# Design review: a minibinder against Desulfovibrionales peptide deformylase

Target, peptide deformylase: MRLEILKYPEASLNEVCTRVEEVTPELKEAIDNMIETMYDDDGVGLAAPQVGLQKRLIVIDPSGPKERTALQVIINPEIIASEGKVDSEESCLSCPSFRCVIKRSEKVTVTGQDIDGNDIKIEADEFLAIVLQHEIDHLDGTLIVNRVGRLKRAMYDKKIKKWQKSTGK

Starting minibinder, 74 residues: RLYELIREFVRRLLNFRVSRATRRLFARVLEAARRGELSDALMDRFALAVADVYDGDDEELMRQAVEIDREYDQ

Backbone model:
């Protein structure tokens, strides 16, 4: 089932998510729906809070929605090491019409669990490292709008207010 | 260099309708930048004023804003 993606400035997007303690059948269904939603919206990643689930859970597929060959479900992901700096041009399904260049670590090591509860460890670089950092940010209540400087942030906030005003007036 | 970036940005912003108070603020920001004394507080006021002037359509203004943000945040 396709889920609704919450949009900035929805307050729950800025909340810190709680750990997954148990992978229940209900959570597995939510994961399946997240995967479908990610692909249907042409995304390469989706974090649980983007669909209103305040749990530390992400789904990613850097191969993209056409190939679908690198899907990963990561529960309780944590960056335990990072290295380097790179400029990354990013957009987000929760930030309509927003594209930015921000600094990311060039390489990251991420731990977590798969859907069966097995420990996983990912040593990521290039695009995979970017996607992991982006999605893990969501679990800490951080959007890409929170990582840009004050001029760009203020200009986007005004644009969002203007759109809300034109639709409500 | 930050001053030159802000100067070009303000030049483009002045193509829009800009109140007398906002012009005075832009002048204060430019002078502070020239002296290397641009504070976070003044930068915050600058950002709000810029957002009020910006119509949401000018990609060059957005590119310049990003460049200023990066230089200021260094």
């Amino acid at each position: 089932m396709r889920l609704e993606i919450l949009k900035y400035p929805e307050a729950s997007l800025n909340e810190v998510c709680t750990r997954v303690e148990e992978v229940t059948p209900e959570l597995k269904e939510a994961i399946d729906n997240m995967i479908e939603t990610m692909y249907d919206d042409d995304g390469v990643g989706l974090a649980a809070p983007q669909v209103g689930l305040q749990k530390r859970l992400i789904v990613i597929d850097p191969s993209g929605p056409k190939e679908r060959t690198a899907l990963q479900v990561i529960i309780n992901p944590e960056i335990i090491a990072s290295e380097g700096k790179v400029d990354s041009e990013e957009s987000c399904l929760s930030c309509p019409s927003f594209r930015c260049v921000i600094k990311r670590s060039e390489k990251v090591t991420v731990t977590g669990q798969d859907i069966d509860g097995n420990d996983i460890k990912i040593e990521a670089d290039e695009f995979l490292a970017i996607v992991l950092q982006h999605e893990i940010d969501h679990l800490d209540g951080t959007l890409i709008v929170n990582r840009v400087g004050r001029l760009k942030r203020a200009m986007y906030d005004k644009k969002i207010k203007k759109w809300q005003k034109s639709t409500g007036k | 260099r930050l001053y030159e970036l802000i100067r070009e940005f303000v030049r483009r912003l002045l193509n829009f309708r800009v109140s007398r108070a906002t012009r005075r603020l832009f002048a204060r920001v430019l002078e502070a930048a020239r002296r290397g004394e641009l504070s976070d507080a003044l930068m915050d006021r600058f950002a709000l004023a810029v957002a009020d002037v910006y119509d949401g359509d000018d990609e060059e203004l957005m590119r310049q804003a990003v460049e200023i943000d990066r230089e200021y945040d260094q």

The site centred on a target helix, where hydrophobic Leu151, Ala154 and Met155 lay among basic Arg150, Lys152 and Lys158, with Gly149 in the preceding loop. The starting binder met it mainly through helices 3 and 4 and their connecting loop. All structures and outcomes here were computed, and none was tested by experiment.

## 1. I68F and Y72W

The helix 4 substitutions I68F and Y72W in the binder were predicted to weaken binding greatly relative to the starting design. Ile68 had rested against target Leu151, while Tyr72 only grazed target Arg150. The variant could not be placed reliably on the target. Larger rings may have crowded the interface, though neither was tested alone.

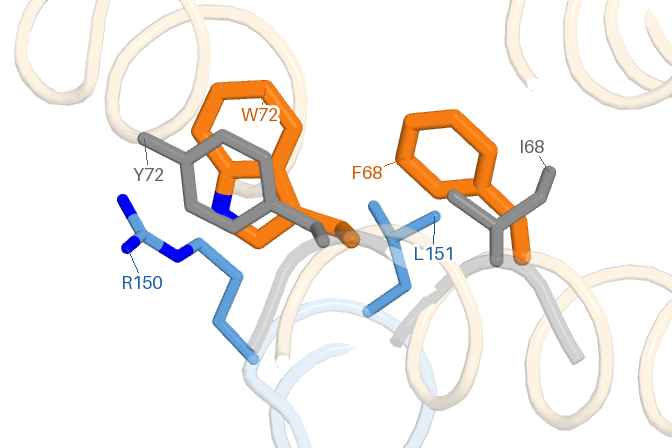
I68F and Y72W near target Arg150 and Leu151, with old side chains gray, new ones orange and target residues blue. Here and below, any dashes link polar atoms that lie close in one sampled model; the description keeps to bonds found in a majority of the models.

## 2. D69I and Y72F

With D69I and Y72F on the binder, predicted binding fell far below the current lead, and no dependable pose emerged. Asp69, in helix 4, had touched target Gly149 and Leu151 and hydrogen-bonded to the backbone of Arg150, Leu151 and Lys152. A carboxylate suits the exposed amide groups at the start of a helix. Isoleucine cannot supply such a cap, which probably contributed to the loss.

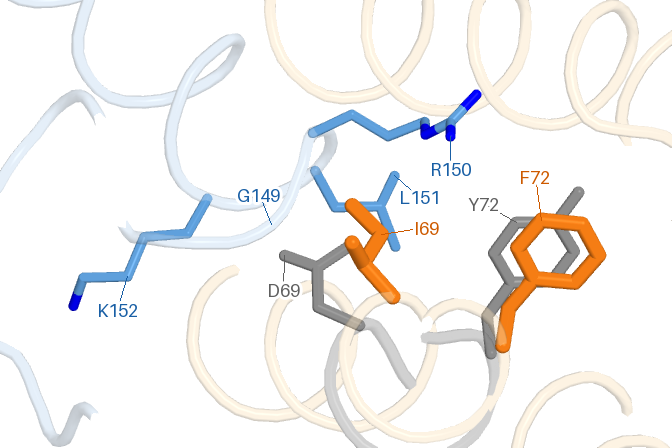
D69I and Y72F laid onto the earlier pose, beside target Gly149 through Lys152.

## 3. A65L and D69L

Modelled binding after A65L and D69L was much weaker. Binder Ala65, in helix 4, had fitted against target Leu151 and Met155. The leucines added bulk there and removed the cap at position 69, and either change could explain why the variant's placement became uncertain.

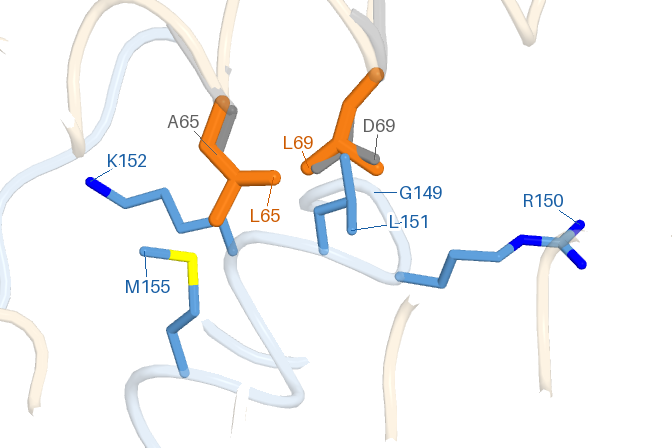
A65L and D69L laid onto the earlier pose, beside target Gly149 through Lys152 and Met155.

## 4. Y54E and D69P

The Y54E and D69P variant fell far short of the current lead in predicted binding and lacked a credible pose. Binder loop residue Tyr54 had leaned on target Met155, a poor partner for charged glutamate. Proline could not replace Asp69's hydrogen bonds and may also have distorted helix 4.

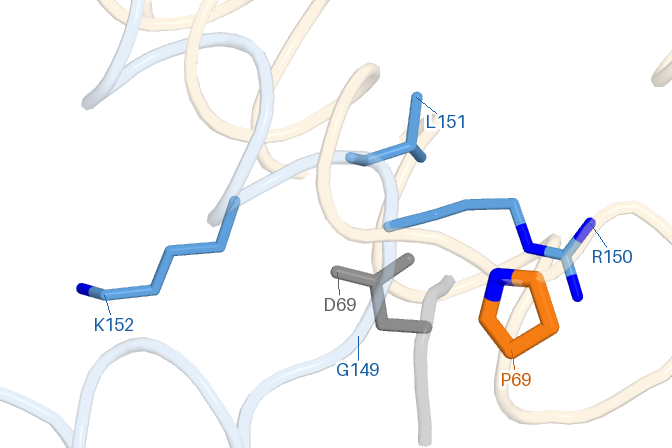
D69P laid onto the earlier pose, beside target Gly149 through Lys152.

## 5. D69A and R70I

Relative to the current lead, D69A and R70I were predicted to strongly disfavor complex formation. Binder Arg70, in helix 4, had only brushed target Val101. Alanine is small and suits helices, so the absence of a reliable pose suggested missing hydrogen bonds more than crowding at position 69, although R70I may have contributed.

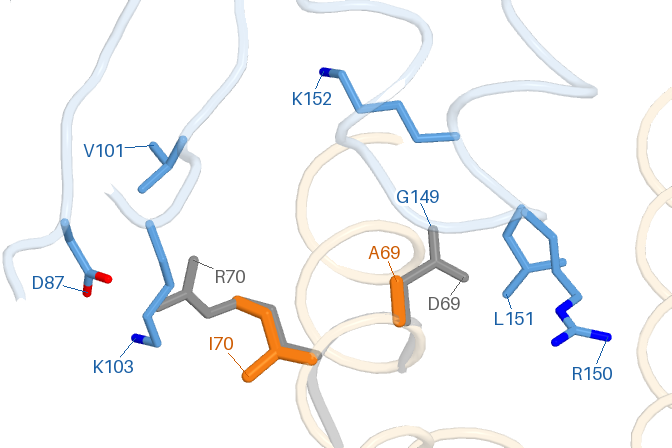
D69A and R70I laid onto the earlier pose, with target residues including Val101 and Gly149 through Lys152.

## 6. V66I and Y72N

The helix 4 pair V66I and Y72N greatly weakened computed binding. Binder Val66 had lain against target Lys152, and Tyr72 had made only marginal contact. Those contacts did not readily explain why the pose became unreliable. Isoleucine's extra bulk and asparagine's low helix propensity were both possible causes.

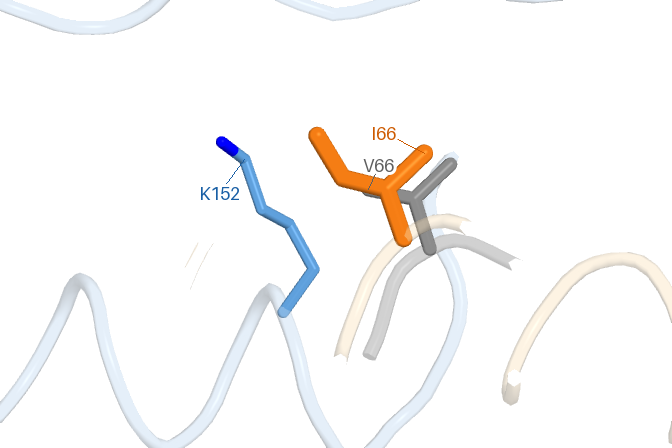
V66I beside target Lys152.

## 7. A65V and Y72F

With A65V and Y72F on the binder, predicted binding was down against the current lead. Val65 kept target Leu151 and Met155 and added Lys152, while Phe72 settled against Arg150. Elsewhere, binder Asp40 lost its backbone hydrogen bond to target Arg150, and binder Met62 and Val66 lost their packing against Met155 and Lys152, respectively. The local gains apparently came at the expense of the wider fit.

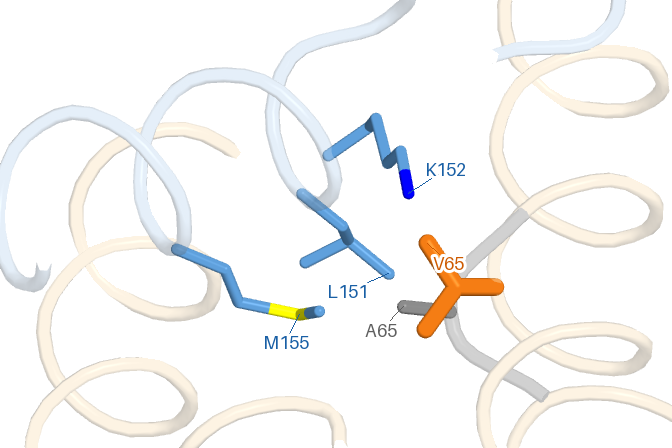
A65V beside target Leu151, Lys152 and Met155.

## 8. A47L and D55E

Binding after A47L and D55E was predicted to be far weaker, with no trustworthy pose. Binder Ala47, in helix 3, had sat against target Arg150 and Leu151, where leucine may not have had room. Binder loop residue Asp55 had made a backbone hydrogen bond to target Lys162, and the effect of lengthening it could not be separated.

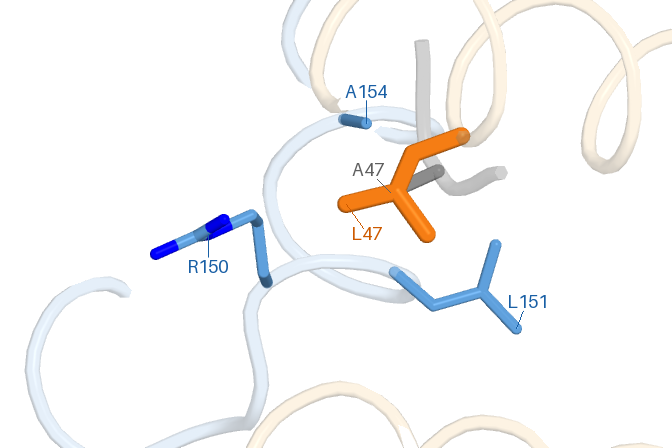
A47L beside target Arg150, Leu151 and Ala154.

## 9. D55S and L61V

The D55S and L61V variant outperformed the current lead, still the starting design, in predicted binding. Ser55 gave up the backbone hydrogen bond to target Lys162 and only skimmed that residue. In helix 4, Val61 scarcely reached target Met155, like the leucine before it. The contacts did not explain the gain, which may have reflected how the binder's loop settled. Both substitutions were carried forward.

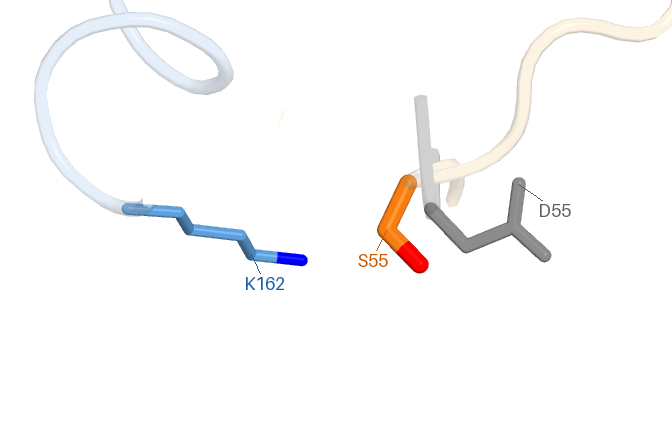
D55S beside target Lys162.

## 10. D44N and L48F

Relative to the new lead, D44N and L48F in helix 3 seemed to disfavor the modelled complex. Asn44 still lay against target Arg150, but a hydrogen bond replaced Asp44's salt bridge, plausibly a poorer match for a positive charge. Leu48 had grazed target Ala154, whereas Phe48 found no lasting partner. Binder Ala65 also lost its packing against target Leu151.

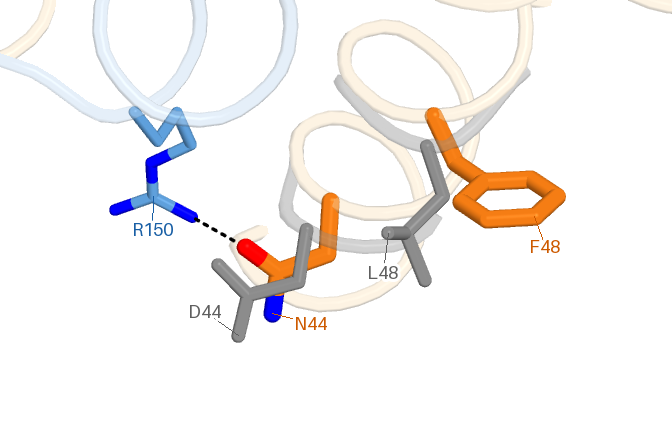
D44N and L48F with target Arg150.

## 11. M43F and V61A

M43F in helix 3 and V61A in helix 4 sharply weakened predicted binding. Phe43 met target Arg150 and Leu151 just as methionine had, and position 61 remained at the fringe of target Met155. The unchanged contacts left the result unexplained. A rigid ring or a smaller residue at 61 might have upset the binder's own packing.

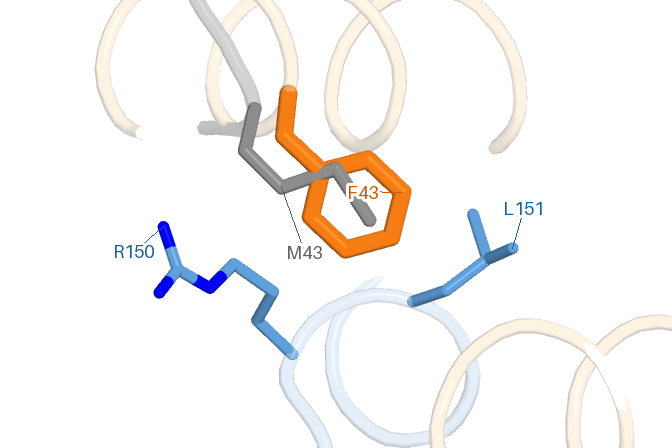
M43F beside target Arg150 and Leu151.

## 12. V50M and Y72V

With V50M and Y72V on the binder, computed binding dropped far below the current lead. Met50, in helix 3, retained valine's contacts with target Leu151 and Met155. Val72 had no consistent target contact, and binder Met62 came away from target Lys152. The longer methionine may have displaced its neighbours, or valine may have destabilized the end of helix 4.

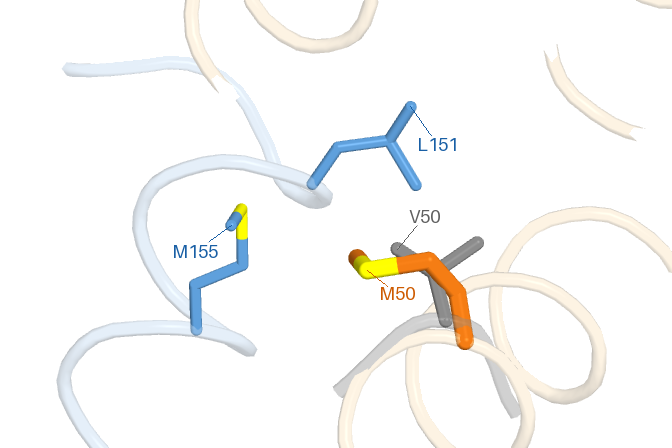
V50M beside target Leu151 and Met155.

## 13. A47D and D73T

Expected binding after A47D and D73T was much weaker, and the variant had no well-defined placement. Binder Asp73, in helix 4, had hardly touched target Gly149. Aspartate at 47 brought a charge near target Arg150 but also against hydrophobic Leu151, where burial would probably be costly. As in step 8, the result was consistent with a snug, nonpolar position.

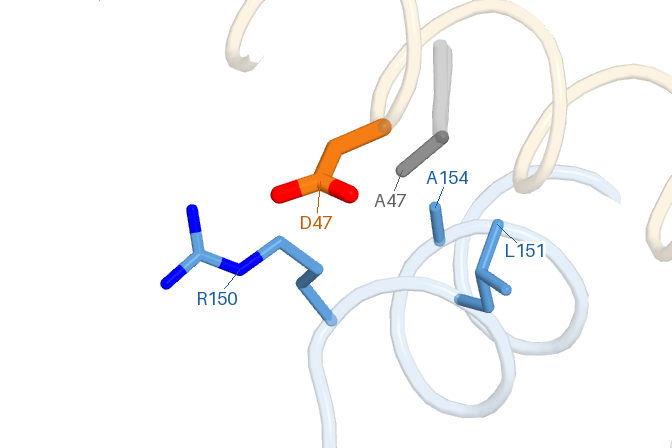
A47D laid onto the earlier pose, beside target Arg150, Leu151 and Ala154.

## 14. F46R and D69F

The F46R and D69F variant underperformed the current lead by a wide margin in predicted binding, and yielded no convincing pose. Binder Phe46, in helix 3, had helped cover target Leu151. Arginine introduced charge into that hydrophobic contact, while phenylalanine at 69 removed the backbone cap. Either could have been responsible.

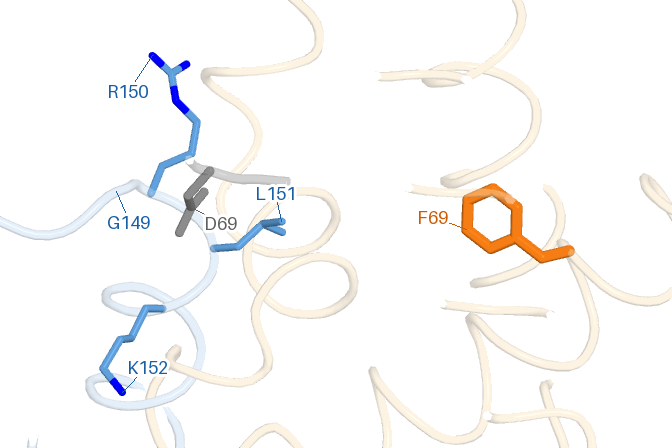
D69F laid onto the earlier pose, beside target Gly149 through Lys152.

## 15. G56Y and A65V

Relative to the current lead, G56Y and A65V were predicted to favor complex formation, and both were kept. Binder loop residue Gly56 had made no stable target contact. Tyr56 lay against target Phe98, Lys152, Met155, Tyr156 and Lys159, a patch whose rings and long aliphatic chains suit an aromatic partner. Val65 held target Leu151 and added Lys152 and Met155.

In exchange, binder Met43 and Val50 lost their packing against target Leu151, as did binder Tyr54 against Met155. Because A65V had belonged to a losing pair in step 7, the tyrosine was a plausible source of the gain, but the backgrounds differed and neither substitution was isolated.

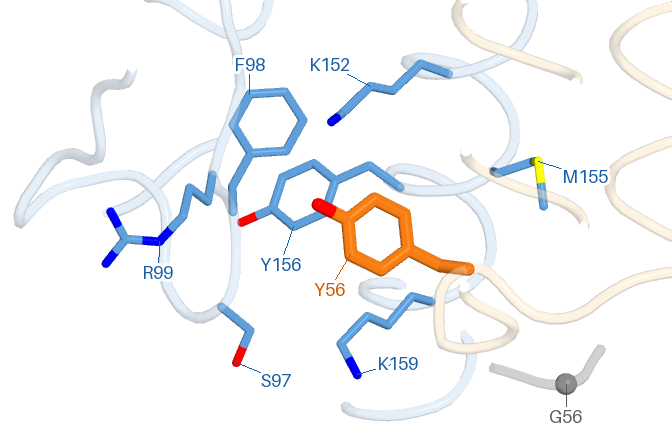
G56Y with the old binder laid onto the new pose, among target residues including Phe98, Lys152, Met155, Tyr156 and Lys159.

## The resulting design and what the target wants

The best design carried D55S, G56Y, L61V and A65V. Its predicted binding was far better than the starting design's, and its interface was modelled with confidence.

Final sequence: RLYELIREFVRRLLNFRVSRATRRLFARVLEAARRGELSDALMDRFALAVADVYSYDDEEVMRQVVEIDREYDQ

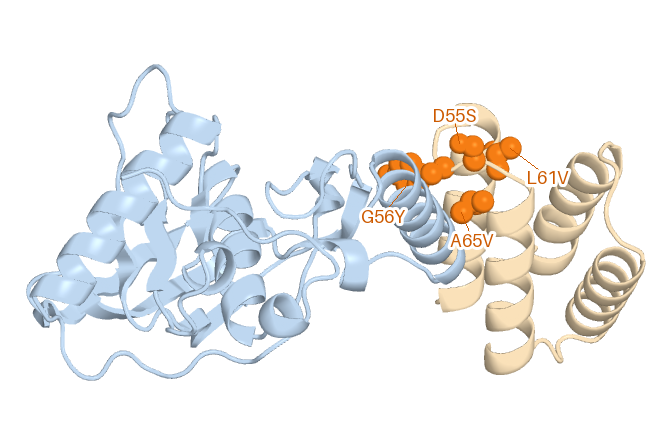
The whole final complex, with the target pale blue, the binder pale orange and side chains that differ from the start as orange spheres.

The predictions favored a close hydrophobic fit around target Leu151 and Met155, supplied by binder Phe46, Ala47, Ala51, Met62, Val65 and Ile68. In the best design, an aromatic residue at binder position 56, introduced together with Val65, extended that surface to target Phe98 and Tyr156.

They also favored acidic partners around this core. Binder Asp69 capped the target helix, Asp40 and Asp44 formed salt bridges with target Arg150, and binder Asp52 and Asp57 paired with target Lys158 and Lys159, respectively.

The clearest change to avoid was replacing Asp69, since every variant lacking it lost a reliable pose. The predictions also disfavored variants with bulk or charge at binder position 47, charge at 46, a neutral residue at 44, phenylalanine at 43 or 68, or a replacement for Tyr72. All substitutions came in pairs, so these preferences remained inferences, firmest where several different pairs agreed.